Researcher: The target is the Coenzyme Q-binding protein COQ10 START domain-containing protein from unclassified Bdellovibrionales.

Its sequence: MPKVERTEIFDVDIDSFYKVITDYEAYPSFVDGVSEIVVVKKTKTKAEVEFIINLIKKFSYSLDIKQKEGTGISWTLIKGDIFKKNTGGWILKDMKEKGTKVTYHLEVEFKGFAPQVVVNKLVANNLPAMMKAYYKKAKALKKVNDV

The starting minibinder: DNYKYFIPLPKPGGLFQPLVLEAPKGTPPEEIIKKIEEIIEKFKDNPKAKELIELFLKEYKKAQ

Folding the sequences together gives this model.
Amino acid sequence: MPKVERTEIFDVDIDSFYKVITDYEAYPSFVDGVSEIVVVKKTKTKAEVEFIINLIKKFSYSLDIKQKEGTGISWTLIKGDIFKKNTGGWILKDMKEKGTKVTYHLEVEFKGFAPQVVVNKLVANNLPAMMKAYYKKAKALKKVNDV
Amino acid sequence: DNYKYFIPLPKPGGLFQPLVLEAPKGTPPEEIIKKIEEIIEKFKDNPKAKELIELFLKEYKKAQ
Repeated sequence: MPKVERTEIFDVDIDSFYKVITDYEAYPSFVDGVSEIVVVKKTKTKAEVEFIINLIKKFSYSLDIKQKEGTGISWTLIKGDIFKKNTGGWILKDMKEKGTKVTYHLEVEFKGFAPQVVVNKLVANNLPAMMKAYYKKAKALKKVNDV
Repeated sequence: DNYKYFIPLPKPGGLFQPLVLEAPKGTPPEEIIKKIEEIIEKFKDNPKAKELIELFLKEYKKAQ
């Protein structure tokens, strides 16, 4: 019920998109609002990543990330300054000539007063631009590698 | 002992950008409403932000 989800088909190969969503240390360069990333642990199938976000005030939260090699990631909240819940993921499907079908889903709950209908509307309104930023990064990687 | 109000702000490129309003527990609702209305005025030139903050205010009033 409090979950928000969006699916796009992007003209980029699945491997490039997967590389972008799992390259956590690059996030500050293209994900607006992420000021720092600390990768505490990363294996082929797992990551523990601390996100430092710089809005009006700096906040941090840490996610336990499961990586499904080449096809997606999912996460849950370990701890955070402002979140009571942060669960989500990227699901990728190779559409061959049509590109990659990319689904993002997110469920967040804040500490304190934050009506869920407002939170969900914020997330839904921001998803197209957020997903496009990852697409642009992935497209740029493919263009460099193919030249 | 403060209570936190997470007022959502839209952000291009897509992470959450909550504005955190803090007030002492027991602050009268009319004072909180006034603070939110002041925030709405600051975002009058950003219709998407204004709409979200107005929805926040509506939900706050319903919860009172």

Modeller: Every structure and every effect on binding here comes from computation rather than experiment.

Researcher: What does K11L+L15G do to the binder?

Modeller: Predicted affinity stays about the same, so the starting design remains the template, the best design so far. In the binder's first strand, Lys11 forms a salt bridge with target Asp32; leucine loses that but rests against target Asp32 and Leu55. Position 15, in the second strand, only grazes the target before and after.

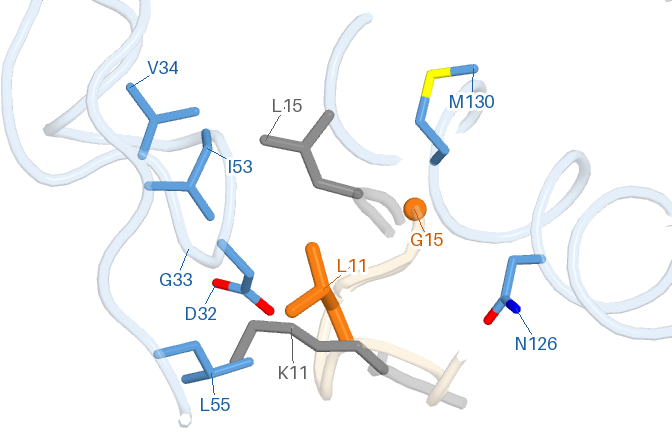
K11L+L15G near target Asp32, Leu55 and Asn126, with old side chains gray, new ones orange and target residues blue. In every panel, a dashed line is a polar contact in that particular model; a bond that most other predictions lack is treated as absent in the text.

Researcher: And F6M, in the first strand?

Modeller: It gives a predicted gain and becomes the template. Methionine keeps the backbone hydrogen bond to target Phe113 and the contacts with Ile82, Phe110 and Ala114, exchanging Gly112 for Lys111. Binder Pro18 also reaches target Ile82. A flexible side chain may fit this hydrophobic patch more easily than a rigid ring.

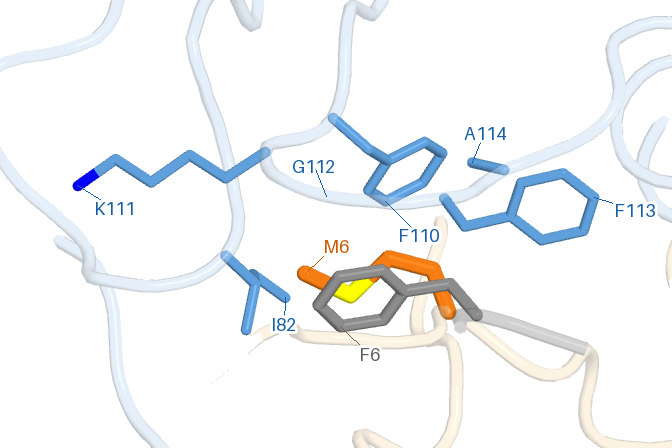
F6M among target Ile82 and Phe110 through Ala114.

Researcher: What about G14I, in the second strand?

Modeller: There is no real predicted difference, and the template stands. Glycine only skims the target, whereas isoleucine meets target Asp32 and Leu55, and its backbone hydrogen-bonds to Asn126. Extra contacts need not improve a design.

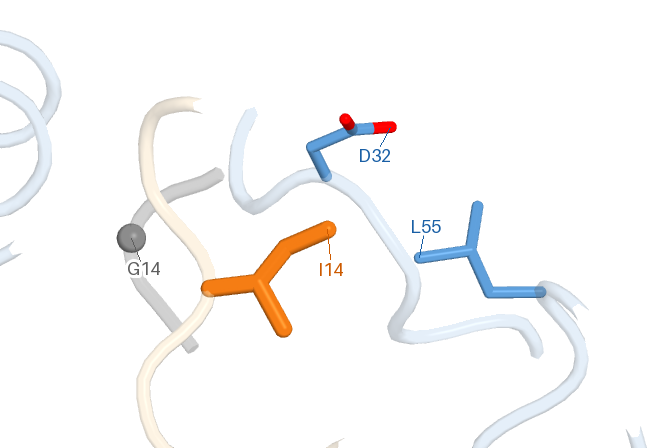
G14I beside target Asp32 and Leu55, with the old binder overlaid on the new pose.

Researcher: How does K42F, in the first helix, fare?

Modeller: Predicted affinity decreases, so lysine stays. Neither residue has a steady contact with the target. Binder Pro18 loses target Phe110, but the contacts do not explain how this follows from the change.

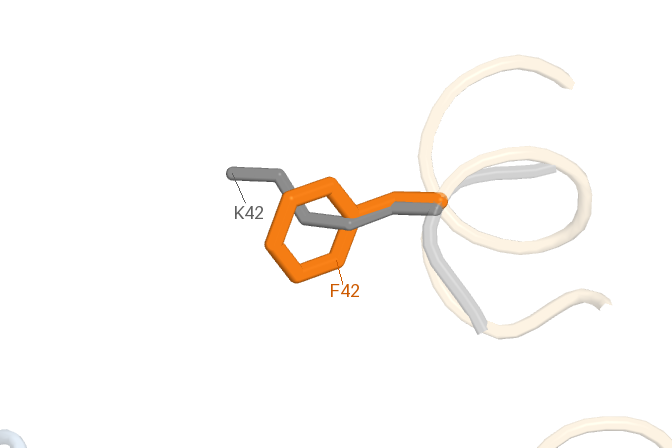
K42F, with the old binder overlaid on the new pose and no target residue close enough to draw.

Researcher: What happens with G13V+G14V?

Modeller: Predicted binding is essentially level, and both glycines stay. In the binder's loop, Val13 reaches target Leu55, while its neighbour Val14 pairs its backbone with target Asp32 and touches Gly33, Val34 and Ile53. The glycines made little contact, but binder Leu52 now loses target Leu122, which may offset the additions.

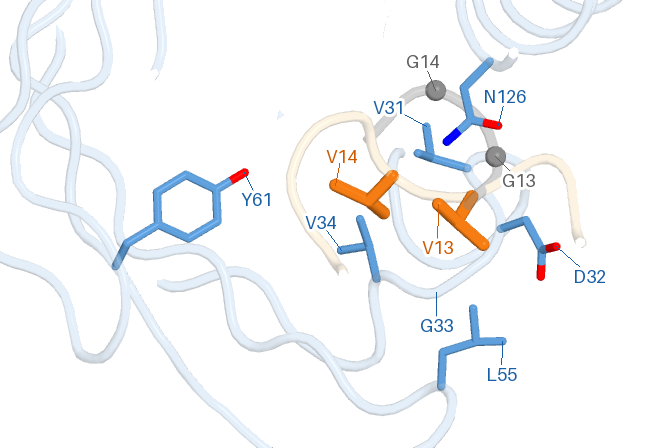
G13V+G14V near target Asp32, Gly33, Val34 and Leu55, with the old binder overlaid on the new pose.

Researcher: And F56V, in the second helix?

Modeller: That is a poorer predicted binder and is dropped. Binder Phe56 spans target Phe113, Pro115 and Val118, while valine reaches only Val118. It is probably too short to cover this nonpolar surface. Binder Phe16 and Pro18 also lose some partners.

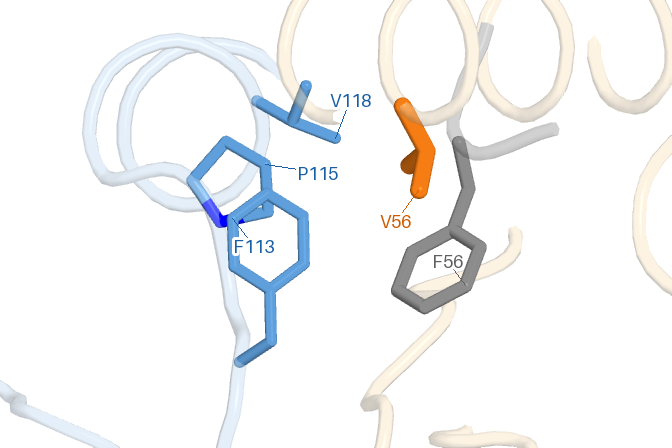
F56V facing target Phe113, Pro115 and Val118.

Researcher: What does L9Q+E51R do?

Modeller: It leaves predicted affinity much as it was and is not adopted. In the first strand, polar glutamine loosens the hold that binder Leu9 had on target Ile56. In the second helix, arginine removes binder Glu51's salt bridge to target Lys121. Binder Leu55 now leans on that lysine, perhaps compensating.

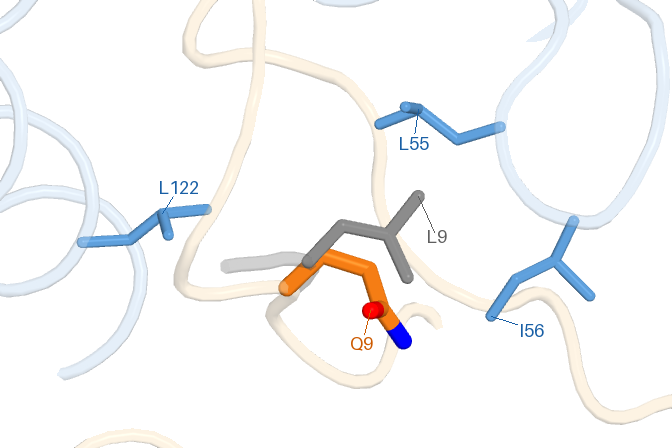
L9Q near target Leu55, Ile56 and Leu122.

Researcher: How about L15G+K58E?

Modeller: This step brings a large predicted gain, and both changes enter the template. Binder position 15 still only brushes the target, and position 58, in the second helix, has no steady contact either way. The pose shifts, however. Binder Phe16 leaves target Leu106 and Val108 for Asn125 and a backbone hydrogen bond to Asn126, and binder Gln17 meets target Ile56. Glycine's flexibility may permit this, but L15G brought no gain alongside K11L, so neither change earns the credit alone.

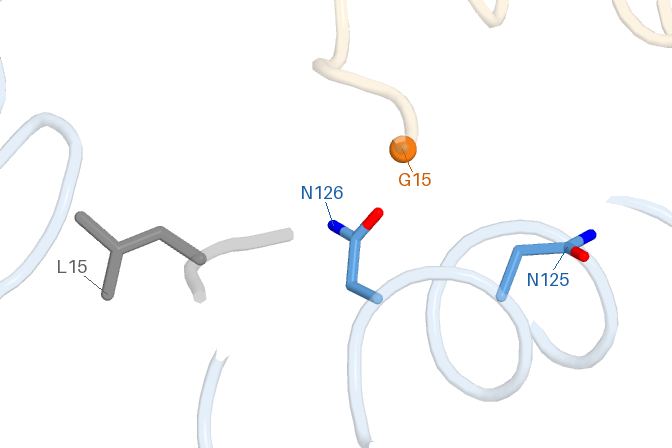
L15G near target Asn125 and Asn126, with the old binder overlaid on the new pose.

Researcher: And E59Y, in the second helix?

Modeller: Predicted affinity hardly moves, so glutamate remains. Both side chains lie against target Pro115 and Val117, suggesting that a ring adds little there.

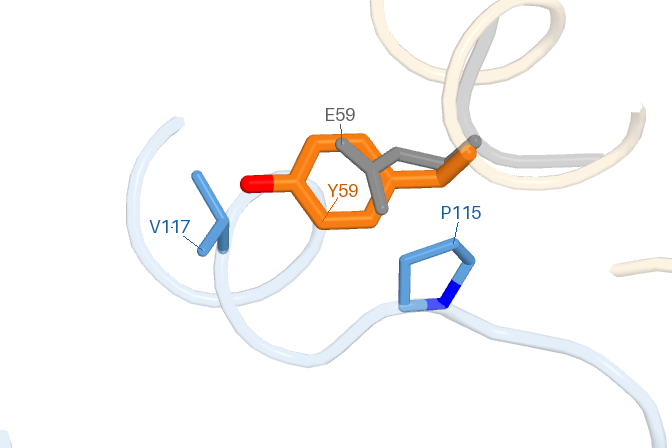
E59Y beside target Pro115 and Val117.

Researcher: What comes of Y3K+K11A?

Modeller: A large predicted loss, so neither is kept. In the first strand, binder Tyr3 covers target Gly112 and Phe113, whereas lysine finds no steady partner. Binder Ala11 trades the salt bridge to target Asp32 for contact with Leu55. The pose shifts, and binder Phe16 loses target Asn125 and Asn126. Either change could be responsible.

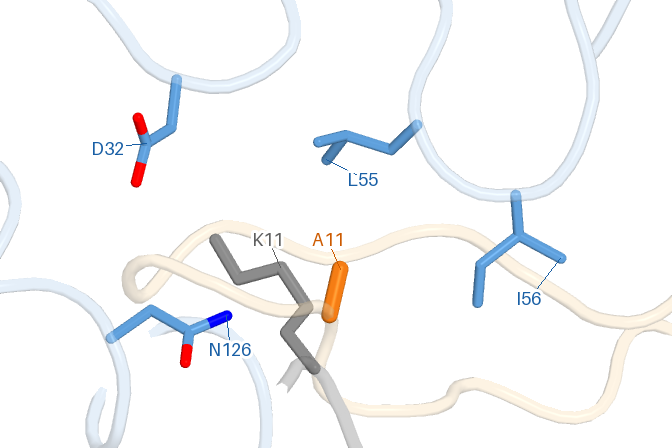
K11A near target Asp32, Leu55, Ile56 and Asn126.

Researcher: How does F56W compare with the template?

Modeller: It is a far poorer predicted binder and is discarded. Tryptophan retains target Phe113 and Pro115 but loses Val118, and binder Phe16 again parts from target Asn125 and Asn126. With valine also unfavorable, the site seems to need phenylalanine's particular size and shape.

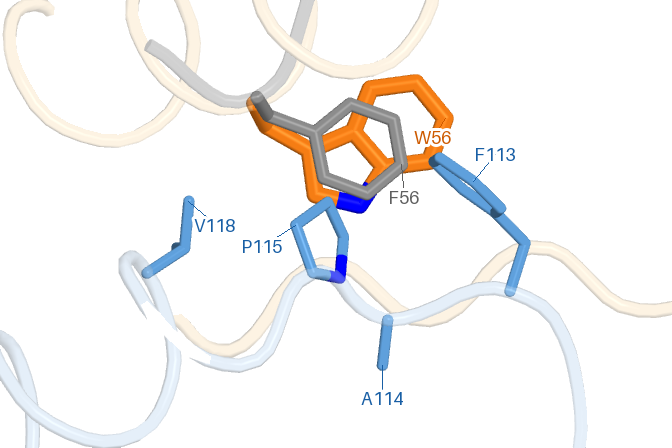
F56W beside target Phe113, Ala114, Pro115 and Val118.

Researcher: And P8A, in the first strand?

Modeller: Predicted affinity decreases, and proline stays. Binder Pro8 touches target Val118; alanine touches Leu122 instead, and binder Phe56 also loses Val118. The rigid proline ring may help seat strand and helix together around that valine.

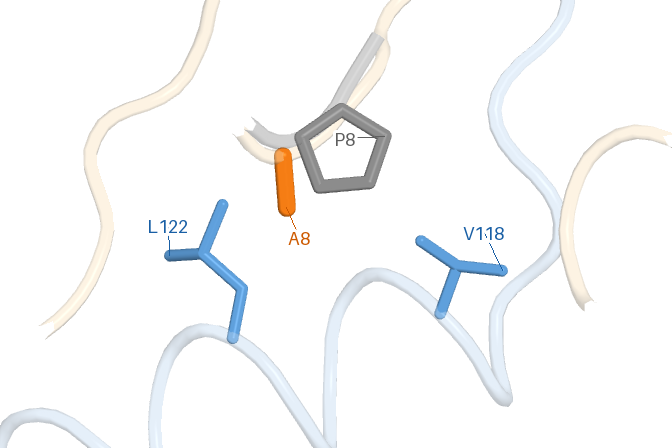
P8A near target Val118 and Leu122.

Researcher: What about F56P+E59D?

Modeller: The predicted loss is large, and the template stands. Together, the original residues cover target Phe113, Pro115, Val117 and Val118. The variant cannot be placed reliably, so its contacts are unknown. Proline removes the aromatic ring and may distort the helix, though aspartate could contribute too.

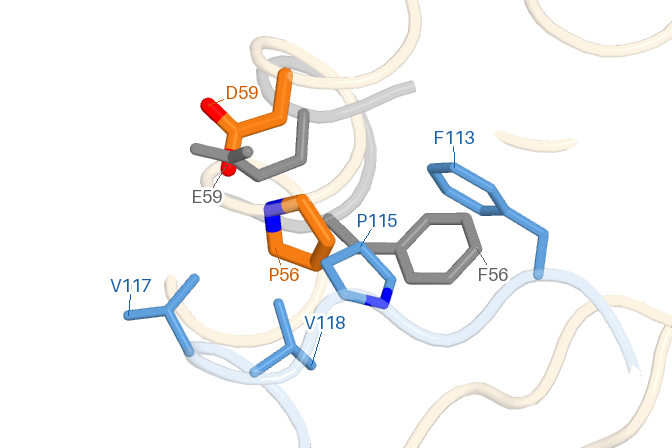
F56P+E59D laid onto the earlier design's pose, near target Phe113, Pro115, Val117 and Val118.

Researcher: What does L9Y+A23V do?

Modeller: Predicted affinity increases, making this the template. Binder Tyr9 sits against target Ile56, as leucine did, and position 23, in the second strand, has no steady target contact before or after. Binder Pro18 gains target Phe59 and Ile82. The strands may settle better on this hydrophobic surface, but the two changes' roles cannot be separated.

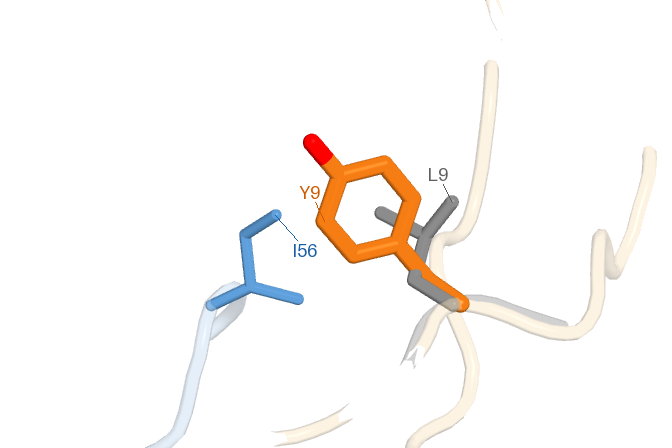
L9Y beside target Ile56.

Researcher: And K11E+E59I?

Modeller: Predicted affinity decreases sharply, so both are dropped. In the template, binder Lys11 pairs with target Asp32, and binder Glu59 touches target Pro115 and Val117. No trustworthy pose emerges for the variant. Repulsion between the new glutamate and Asp32 is plausible, although isoleucine may share the blame.

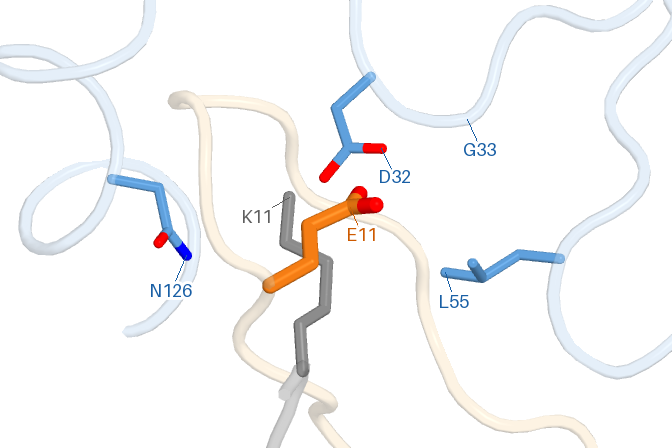
K11E near target Asp32, Gly33, Leu55 and Asn126.

Researcher: How does Y5E+Q17M fare?

Modeller: It is a much poorer predicted binder and is set aside. At binder position 5, glutamate nearly loses tyrosine's contact with target Phe113. At binder position 17, methionine still touches target Leu55 and Ile56 but lacks glutamine's hydrogen bond to the Ile56 backbone. Binder Met6 also loses target Val119 and Leu122. Both the aromatic contact and the hydrogen bond may matter.

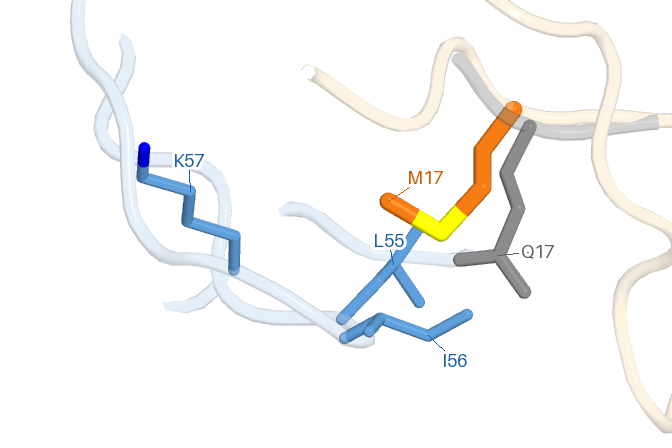
Q17M beside target Leu55, Ile56 and Lys57.

Researcher: What does P8A do on the present template?

Modeller: It causes a large predicted loss, so proline is retained. Alanine again exchanges target Val118 for Leu122. This time binder Leu52 and Phe56 both lose target Val118, and binder Met6 loses target Leu122, supporting the idea that proline organizes the surrounding contacts.

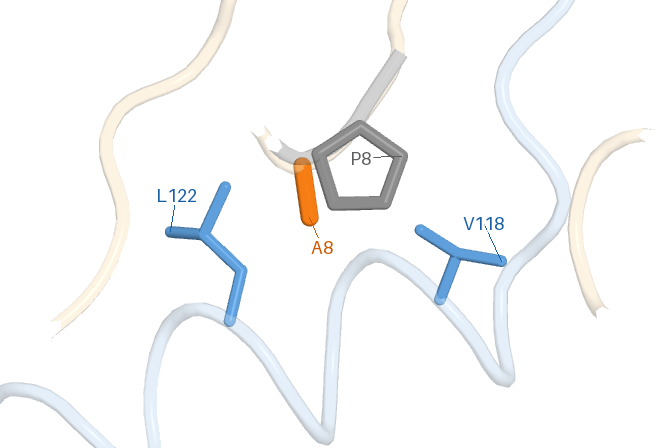
P8A with target Val118 and Leu122.

Researcher: And M6Y+L52Y?

Modeller: Predicted affinity decreases greatly, and neither is adopted. Binder Met6 nestles among target Phe110, Ala114, Val119 and Leu122, while binder Leu52, in the second helix, meets target Val118, Lys121 and Leu122. The variant has no dependable pose. Bulky rings with polar tips may crowd these mostly nonpolar sites, but neither change is tested alone.

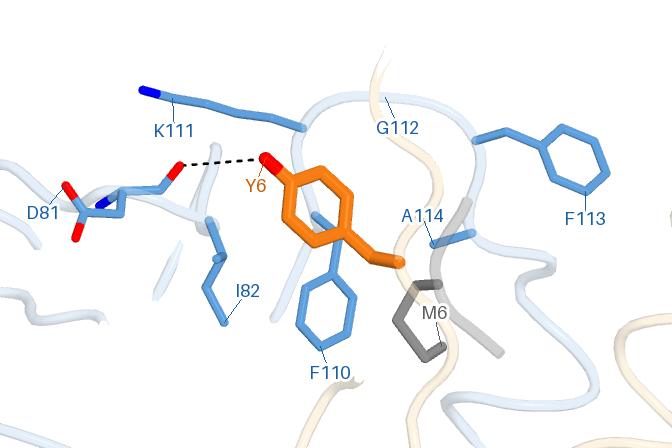
M6Y near target Ile82, Phe110, Phe113 and Ala114.

Researcher: Which design is best overall?

Modeller: The one carrying F6M+L9Y+L15G+A23V+K58E, a far better predicted binder than the start, with a confidently modelled interface.

Its sequence: DNYKYMIPYPKPGGGFQPLVLEVPKGTPPEEIIKKIEEIIEKFKDNPKAKELIELFLEEYKKAQ

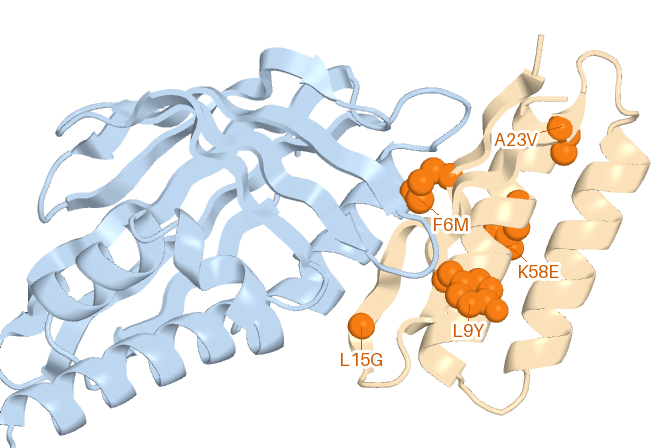
The whole final complex, with the target pale blue, the binder pale orange and side chains that differ from the start as orange spheres.

Researcher: What does this target want from a binder?

Modeller: The predictions favor backbone pairing surrounded by closely fitted hydrophobic side chains. Binder Lys4 and Met6 hydrogen-bond to the backbone of target Phe113, and binder Tyr5, Phe56, Tyr60 and Ala63 gather around that residue. Binder Pro8, Leu52, Leu55 and Phe56 enclose target Val118. Single changes give the clearest preferences: flexible methionine over phenylalanine at 6, proline over alanine at 8, and phenylalanine over valine or tryptophan at 56.

Paired changes give more tentative support to binder tyrosines at 3, 5 and 9, leucine at 52, lysine at 11 near target Asp32, and glutamine at 17 bonding to target Ile56. Binder Gly15 is favored together with Glu58, and Tyr9 with Val23, in a pose that sets binder Phe16 by target Asn125 and Asn126, and binder Pro18 on target Phe59, Ile82 and Phe110.

The predictions disfavor disturbing the cluster around target Val118, phenylalanine at binder position 42, and the pairs that put a charge at 3 or 5, an acid at 11, proline at 56 or tyrosines at 6 and 52. Merely adding hydrophobic bulk at binder positions 13 and 14, or a ring at 59, brings no predicted gain.